An antibody Fv on the HscB C-terminal domain: following the mutations

Our target today is the co-chaperone HscB C-terminal oligomerisation domain-containing protein from Guyparkeria sp. SCN-R1. HscB proteins are known for helping to assemble iron-sulfur clusters.

Target sequence: MRDDVKEFKARIGMARAAQSGPPEDELRARIESDPTDCEAREALAAKLAIRNDIEGALEQNYQIMLRDRSYNEDAGRRGLIDLFEMLGDSHPLTRQYRRKMFGLLH

The site is mostly helical. Ile81, Phe84, Phe102 and Leu105 offer greasy surface, Arg69, Asp74, Glu85 and Asp89 supply charge, and His106 ends the chain. The binder is an antibody Fv, with residues numbered sequentially along VH and VL.

Starting design: VH: EVQLVESGGGLVQPGGSLRLSCAASGYTISDYAMNWVRQAPGKGLEWVGMILAKDGYERYNQKFKDRFTISVDKSKNTLYLQMNSLRAEDTAVYYCARVGRNTETPQFDYWGQGTLVTVSS VL: DIQMTQSPSSLSASVGDRVTITCRASKTIFSVLAWYQQKPGKAPKLLIYSASTLQSGVPSRFSGSGSGTDFTLTISSLQPEDFATYYCQQSLELPFTFGQGTKVEIK

Backbone model:
Amino acid sequence: MRDDVKEFKARIGMARAAQSGPPEDELRARIESDPTDCEAREALAAKLAIRNDIEGALEQNYQIMLRDRSYNEDAGRRGLIDLFEMLGDSHPLTRQYRRKMFGLLH
Amino acid sequence: EVQLVESGGGLVQPGGSLRLSCAASGYTISDYAMNWVRQAPGKGLEWVGMILAKDGYERYNQKFKDRFTISVDKSKNTLYLQMNSLRAEDTAVYYCARVGRNTETPQFDYWGQGTLVTVSS
Amino acid sequence: DIQMTQSPSSLSASVGDRVTITCRASKTIFSVLAWYQQKPGKAPKLLIYSASTLQSGVPSRFSGSGSGTDFTLTISSLQPEDFATYYCQQSLELPFTFGQGTKVEIK
């Protein structure tokens, strides 16, 4: 599958998730009151990705892995991998967050 | 020196159960993601599942339909594979393997020598 | 699941030959690929991780290359102790998956 087709599919999926969720301010308030609210973090990651805050989206997915590795069929890890596919292998953020993700196996 | 030693293999009839052990030495088993990998006679390698005991995180190859359970006894530094409802196709050498400390990518840096499970009537 | 396909399934070679084994993933795995060597009756042994990084203690005649979906293991000058079966493995996604193996036999 071509890289531009994979990027397009990932953007469509993120757009759909962002449209179906609560507003960003509500999600941030939930996370502030309960940092382990991985449902809120997943929704926030999608909204951040859509407005091109890719580092923010990566961080939310990493926090899901850190706080509940098994959440929603490993949604944190899957979210990171989706963002890596959007950024590409050579992007500094891909390399940085891939190291963080795999570091959690220790 | 890191060492992994499997035991508990043997002959079992279809529908039976067997528990395999993997005794670890030279490191604390609960600090690493530990895996079971099997190899049917003359065939390739197949991942069975993984546990990271300090997180309570475990994942399985769905092929086994909840028949297999991985656990760790921290006091004995030992990994276990409980196999239930065994079938002829489960005949294989079973290896335990450790994910290495390298944070760039996960890989199995140490393996045991394996224990043979034969499921036959 | 990510399928890993090795080529060839087997090959015959002489000592001193250059041997090339390929591995293809069904989707990008970036460089999250390892190569293992297995001799009859023995456990697999890690040769290469992160697609191209040689494991400590592995002879320099072994090398790995590739990224994305296409990967290669090369033995620059085959030695008698290299007759074995070789496996690639992706560890990006669960389940971890292996190629079907490449048996390297003496000619």
């Amino acid at each position: 599958m071509r890289d531009d087709v994979k990027e397009f599919k990932a953007r469509i999926g993120m757009a759909r998730a962002a449209q179906s969720g609560p507003p960003e301010d509500e999600l941030r308030a939930r996370i502030e009151s309960d940092p382990t609210d991985c449902e809120a973090r997943e929704a926030l990651a999608a909204k951040l990705a859509i407005r091109n805050d890719i580092e923010g989206a990566l961080e939310q997915n990493y926090q899901i892995m850190l706080r509940d590795r098994s959440y929603n069929e490993d949604a944190g890890r899957r979210g990171l991998i989706d963002l890596f596919e959007m950024l590409g292998d050579s992007h500094p953020l891909t390399r940085q967050y891939r190291r963080k993700m795999f570091g959690l196996l220790h | 020196e890191v060492q992994l030693v499997e035991s508990g293999g043997g002959l079992v009839q279809p529908g039976g159960s067997l528990r395999l052990s993997c005794a670890a030495s030279g490191y604390t088993i609960s600090d690493y993601a530990m895996n079971w990998v099997r190899q049917a006679p003359g065939k390739g390698l197949e991942w069975v599942g993984m546990i990271l005991a300090k997180d309570g995180y475990e994942r399985y190859n769905q092929k086994f339909k909840d028949r297999f359970t991985i656990s760790v006894d921290k006091s004995k530094n030992t990994l276990y594979l409980q196999m239930n409802s065994l079938r002829a196709e489960d005949t294989a050498v079973y290896y335990c393997a450790r994910v290495g400390r390298n944070t760039e990518t996960p890989q199995f840096d140490y393996w045991g020598q394996g224990t043979l499970v034969t499921v036959s009537s | 699941d990510i399928q890993m396909t090795q080529s060839p399934s087997s090959l015959s070679a002489s000592v001193g030959d250059r041997v090339t084994i390929t591995c293809r993933a069904s989707k990008t795995i970036f460089s999250v690929l390892a190569w293992y060597q297995q001799k009859p009756g023995k456990a697999p042994k890690l040769l290469i991780y992160s697609a191209s990084t040689l494991q400590s203690g592995v002879p320099s005649r072994f090398s790995g290359s590739g990224s994305g979906t296409d990967f290669t293991l090369t033995i620059s000058s085959l030695q008698p102790e290299d007759f074995a079966t070789y496996y690639c493995q992706q560890s990006l996604e669960l389940p971890f998956t292996f190629g079907q193996g490449t048996k390297v036999e003496i000619k």

In this design, VH loops cover Arg69, Asp74 and the end of the chain, while VL loops cover Ile81, Phe84 and Glu85. Everything here, structures and binding effects alike, comes from a structure prediction model; none of it has been measured in a laboratory.

1. We begin with VH Tyr57→Glu + VH Thr103→Val + VL Glu93→Tyr, and this variant ranks better, so it becomes the parent. In CDR-H2, Tyr57 touches target Arg69 and Asp74 and hydrogen-bonds to Asp74; Glu57 instead forms a salt bridge with Arg69. In CDR-H3, Thr103 only grazes Arg99, and Val103 has no lasting contact. In CDR-L3, Glu93 sits near target Glu85, whereas Tyr93 rests against Ile81. Relief from that negative-negative repulsion probably helps, but the three mutations can't be separated.

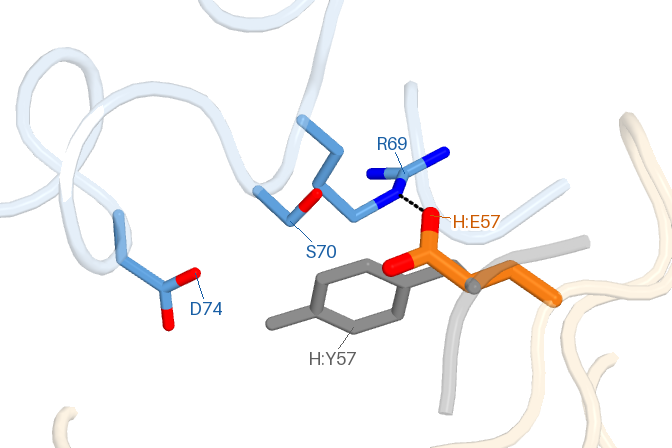
Close-up of VH Tyr57→Glu near target Arg69, Ser70 and Asp74, with the old side chain gray, the new one orange and the target's residues blue. In every panel, a dashed line is a polar contact in that particular model; the discussion ignores those that don't recur across predictions.

2. Next comes VH Arg59→His + VH Val99→Arg + VL Phe30→Trp. Predicted binding is much weaker, and the parent stays. In the parent, Arg59 in CDR-H2 forms a salt bridge with target Asp74, Val99 in CDR-H3 lies against His106, and Phe30 in CDR-L1 covers Phe84, Glu85 and Asp89. The model finds no binding arrangement it trusts for the variant, so no new contacts can be read. Bulk and charge at Val99 may be hard to fit, though any of the three could be at fault.

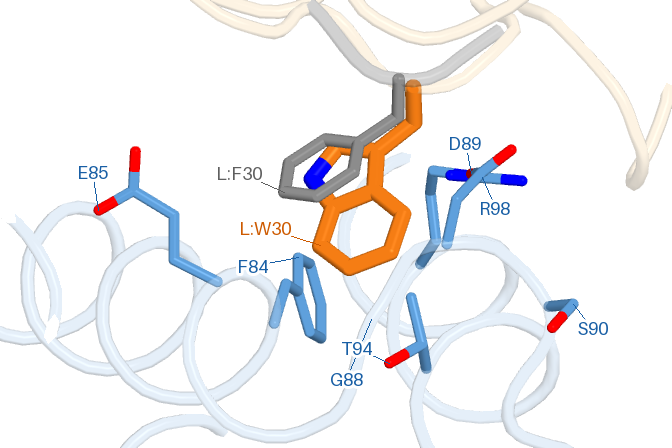
VL Phe30→Trp, with the variant laid onto the parent's pose, near target Phe84, Glu85 and Asp89.

3. The variant VH Asp31→Ser + VH Pro106→Gly + VL Ser31→Gly ranks far worse, and we keep the parent. Asp31 in CDR-H1 makes only slight contact with target His106. Pro106 in CDR-H3 covers Phe102 and Leu105, and Ser31 in CDR-L1 hydrogen-bonds to Asp89. Again there is no trustworthy pose to compare. Glycine has no side chain to cover the greasy pair, a likely cost, but the blame remains shared.

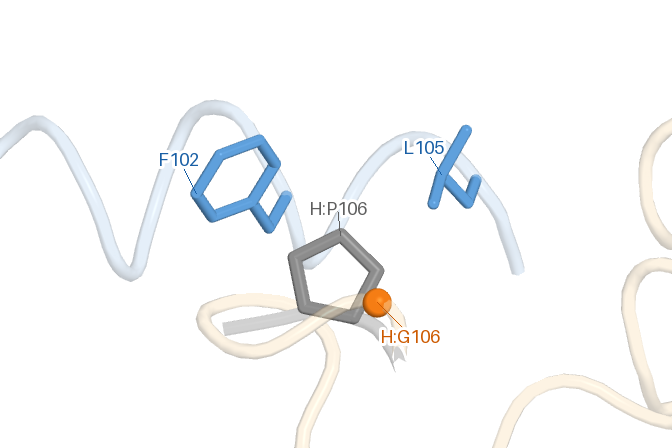
VH Pro106→Gly, with the variant laid onto the parent's pose, near target Phe102 and Leu105.

4. VH Glu58→Thr, a single mutation in CDR-H2, is predicted to be tolerated, with ranking about level; the parent is retained. Neither Glu58 nor Thr58 has a lasting target contact, which probably explains the small effect. Nearby, Arg59 gains contact with target Arg69, without visible benefit.

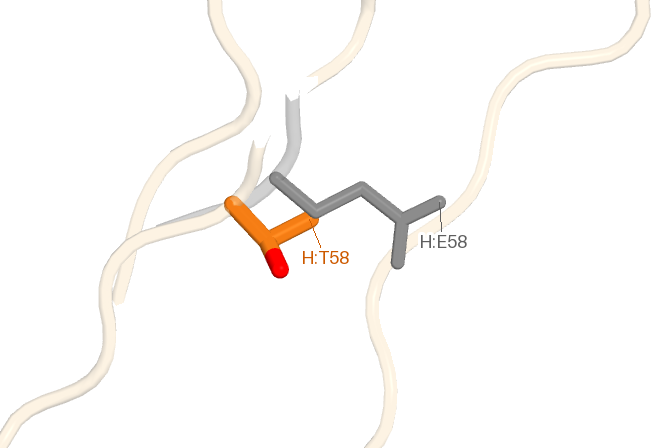
Close-up of VH Glu58→Thr, where no target residue is close enough to be drawn.

5. VH Arg59→His now appears alone, and it is predicted to be severely damaging. The parent stands. Arg59 pairs with target Asp74; in the variant the whole pose changes, and His59 meets Ile12 and hydrogen-bonds to Arg16. Histidine is shorter and mostly uncharged, so it probably replaces arginine poorly in that salt bridge.

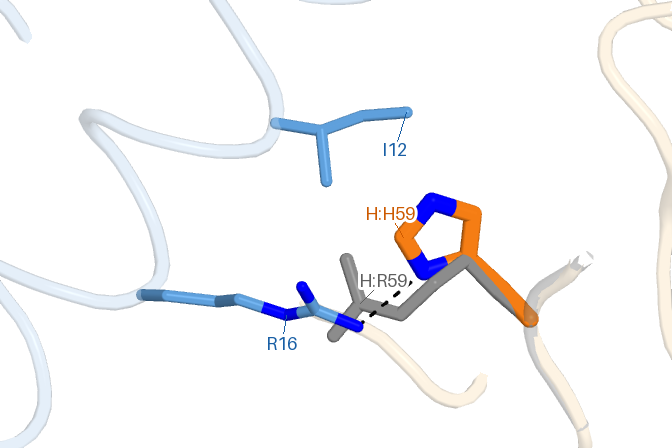
VH Arg59→His, with the old binder laid onto the new pose, near target Ile12 and Arg16.

6. With VH Leu52→Thr + VH Pro106→Leu + VL Thr28→Asn, predicted binding is weaker, and the parent is kept. In CDR-H2, Leu52 touches target Arg69 and Leu105, but Thr52 keeps only Leu105. In CDR-H3, Leu106 holds on to Phe102 and Leu105 and adds His106. In CDR-L1, the contact of residue 28 with Glu85 thins. The smaller, more polar Thr52 may be part of the cost, yet the combination hides each share.

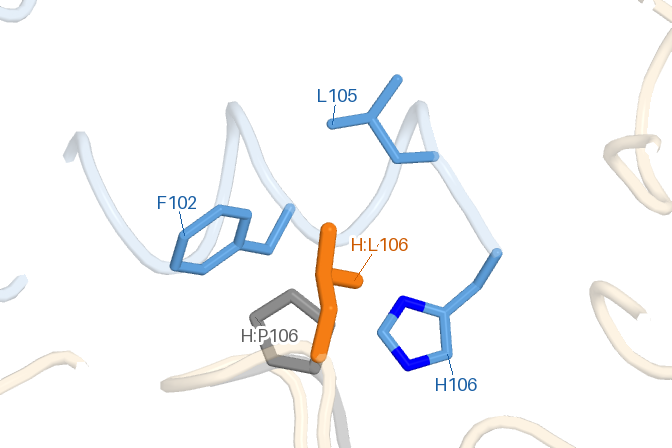
Close-up of VH Pro106→Leu near target Phe102, Leu105 and His106.

7. VL Leu92→Asn, alone in CDR-L3, ranks far worse, so the parent remains. Leu92 rests on target Ile81 while its backbone hydrogen-bonds to Arg77. Asn92 keeps the backbone bond but loses Ile81. VL Tyr93 gains a hydrogen bond to Glu85, which doesn't rescue the variant. A polar side chain probably suits this greasy spot badly.

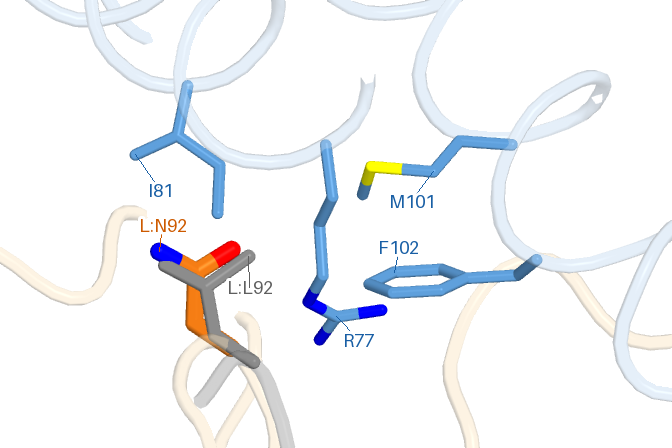
Close-up of VL Leu92→Asn near target Arg77, Ile81, Met101 and Phe102.

8. VH Arg59→Tyr returns to CDR-H2 and is predicted to be tolerated: it ranks about level, and the parent is unchanged. Yet the pose shifts, and Tyr59 sits against target Ile12 and Arg16 instead of pairing with Asp74. Since His59 meets the same two residues and fares far worse, these contacts don't explain the difference.

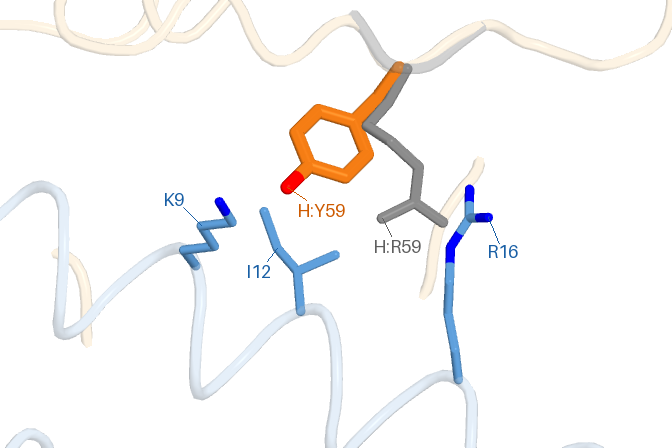
VH Arg59→Tyr, with the old binder laid onto the new pose, near target Lys9, Ile12 and Arg16.

9. The pair VL Ser31→Arg + VL Ser91→Trp is predicted to be severely damaging, leaving the parent in place. Ser31 in CDR-L1 hydrogen-bonds to target Asp89, and Ser91 in CDR-L3 lightly touches Arg77 and Phe102. The variant has no reliable pose. Tryptophan is far larger than serine and may crowd this spot, but the mutations aren't isolated.

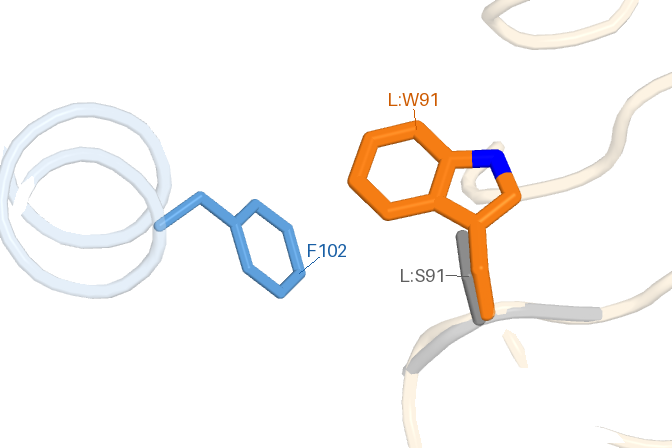
VL Ser91→Trp, with the variant laid onto the parent's pose, near target Phe102.

10. VL Leu92→Met is predicted to be advantageous, and this variant becomes the parent. Met92 retains the backbone hydrogen bond to target Arg77 and the contact with Ile81, and it also reaches Phe84 and Arg98. Its long, greasy side chain probably covers more surface. The gain comes despite losses elsewhere: VH Glu57 gives up its salt bridge with Arg69 and now lies near Asp68, and VL Ser31 loses its bond to Asp89.

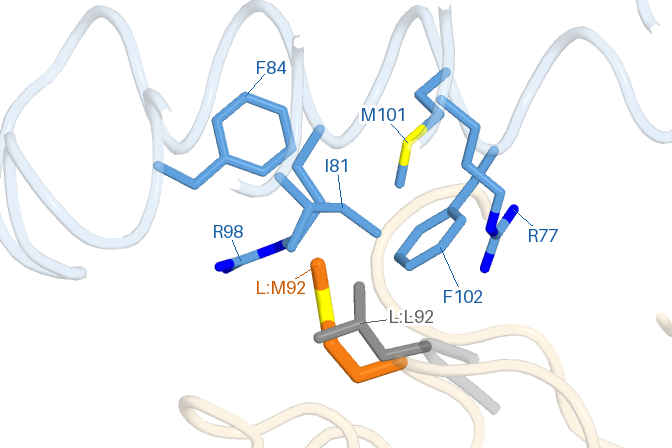
Close-up of VL Leu92→Met near target Ile81, Phe84 and Arg98.

11. VH Val103→Leu in CDR-H3 ranks about the same, so the parent carries on. Both side chains rest against target Arg99. They are similar in character, which probably accounts for the near-tie.

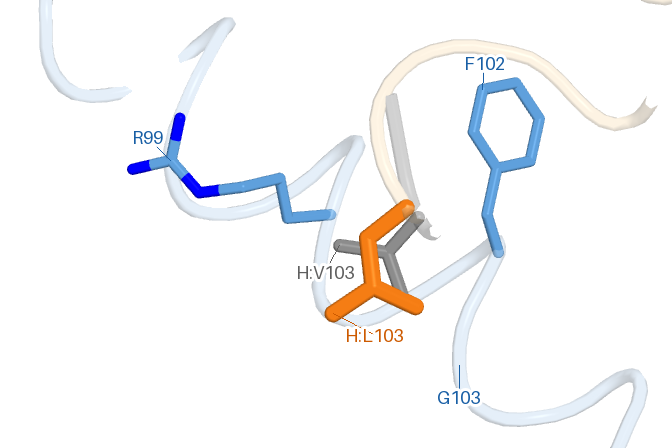
Close-up of VH Val103→Leu near target Arg99, Phe102 and Gly103.

12. For VH Arg59→Ser + VH Val103→Trp + VL Phe30→Arg, predicted binding is far weaker, and the parent holds. Arg59 pairs with target Asp74, Val103 touches Arg99, and Phe30 covers Phe84, Glu85 and Asp89. No dependable pose emerges for the variant. Serine cannot form the charged pair with Asp74, a plausible loss, though nothing here singles it out.

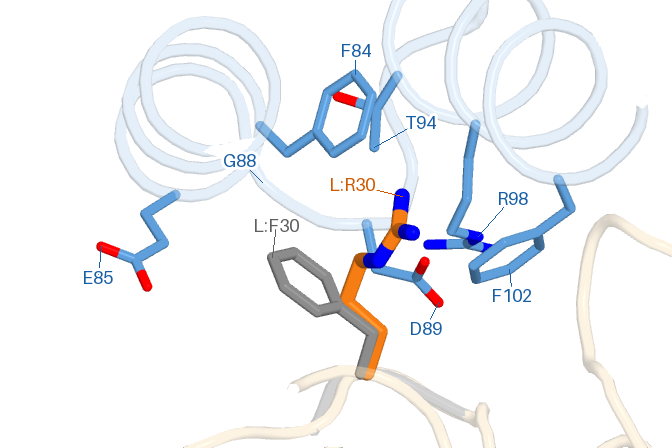
VL Phe30→Arg, with the variant laid onto the parent's pose, near target Phe84, Glu85 and Asp89.

13. VH Glu57→Tyr + VH Gln107→Tyr ranks better and is the new parent. In CDR-H2, Glu57 touches target Arg69 but lies near the negative Asp68. Tyr57 contacts Arg69, Ser70 and Asp74, and hydrogen-bonds to Asp74. In CDR-H3, residue 107 has no lasting contact before or after. Removing a repelling charge probably helps, but the contribution of Tyr107 remains unknown.

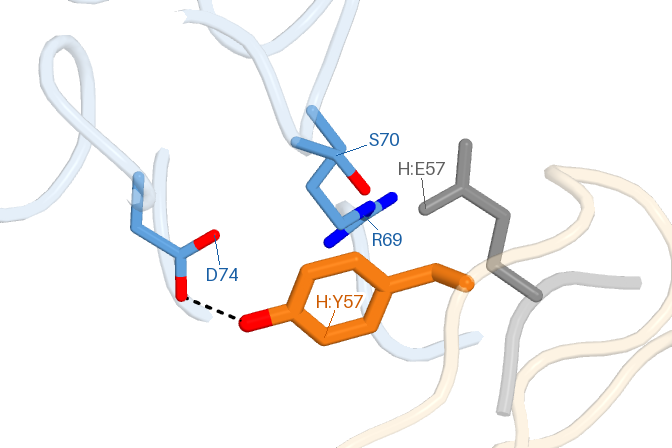
Close-up of VH Glu57→Tyr near target Arg69, Ser70 and Asp74.

14. VH Leu52→Asn + VH Val99→Ala is predicted to be severely damaging; the parent stays. Residue 52 has only light contact with the target either way. In CDR-H3, Val99 rests on target Leu105, and Ala99 doesn't. VH Tyr32 and Ala33 also lose contacts with His106 and Leu105. The smaller alanine probably leaves Leu105 less covered, though Asn52 may contribute.

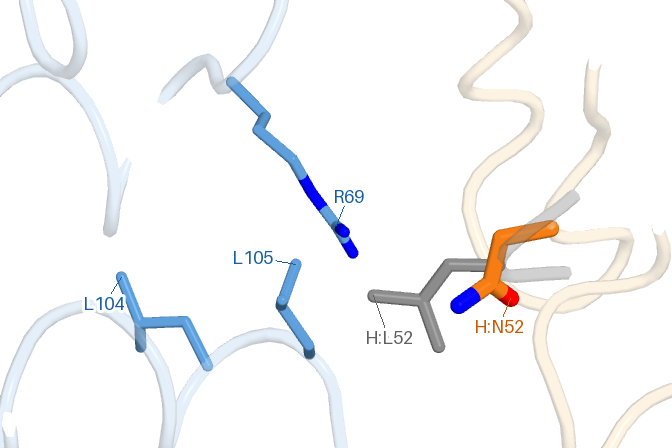
Close-up of VH Leu52→Asn near target Arg69, Leu104 and Leu105.

15. VH Arg101→Asn in CDR-H3 is predicted to be tolerated, ranking about level, and the parent is not replaced. Both residues touch target His106 and hydrogen-bond to it through their own backbone. That shared contact probably matters more than the side chain's charge.

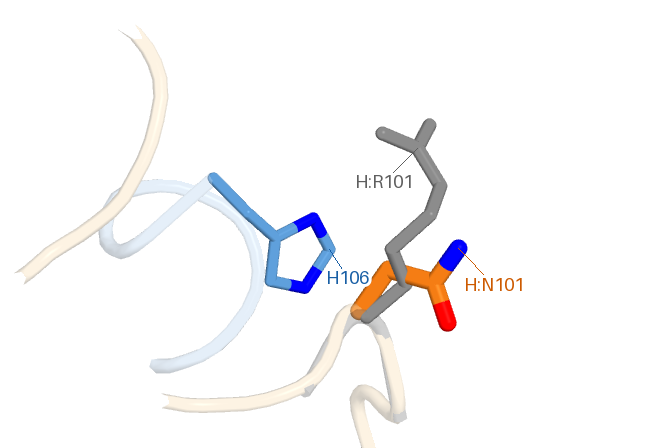
Close-up of VH Arg101→Asn near target His106.

The best design is therefore the parent set by VH Glu57→Tyr + VH Gln107→Tyr. Compared with the start, it carries VH Val103, VH Tyr107, VL Met92 and VL Tyr93, while VH 57 is tyrosine again. It ranks far better than the start, and its modelled interface is confident.

Final design: VH: EVQLVESGGGLVQPGGSLRLSCAASGYTISDYAMNWVRQAPGKGLEWVGMILAKDGYERYNQKFKDRFTISVDKSKNTLYLQMNSLRAEDTAVYYCARVGRNVETPYFDYWGQGTLVTVSS VL: DIQMTQSPSSLSASVGDRVTITCRASKTIFSVLAWYQQKPGKAPKLLIYSASTLQSGVPSRFSGSGSGTDFTLTISSLQPEDFATYYCQQSMYLPFTFGQGTKVEIK

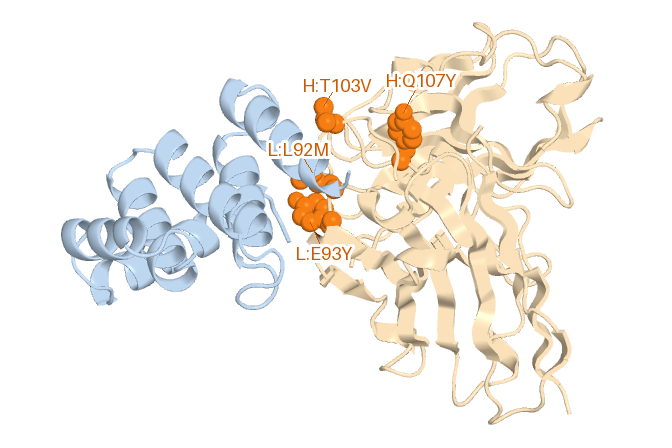
The whole final complex, with the target pale blue, the binder pale orange and the side chains that differ from the start shown as orange spheres.

So what does this target want? The clearest lesson is at VL 92, where single mutations favor a long, greasy side chain: methionine over leucine, with asparagine to be avoided. At VH 59, the predictions favor keeping arginine opposite target Asp74; histidine is damaging, and tyrosine is tolerated only with a changed pose. Around target Phe102 and Leu105, greasy VH 52, VH 99 and VH 106 look worth keeping, but their replacements were all tested in combinations. The same doubt covers aromatic VL Phe30 beside Phe84. VH 103 accepts valine or leucine, while tryptophan failed only in company. Tyrosine at VH 57 and VL 93 fits the best design and avoids placing negative charge near Asp68 and Glu85, though glutamate at VH 57 also appeared in a better-ranked combination. VH 58 and VH 101 look more permissive, at least for the single changes tried.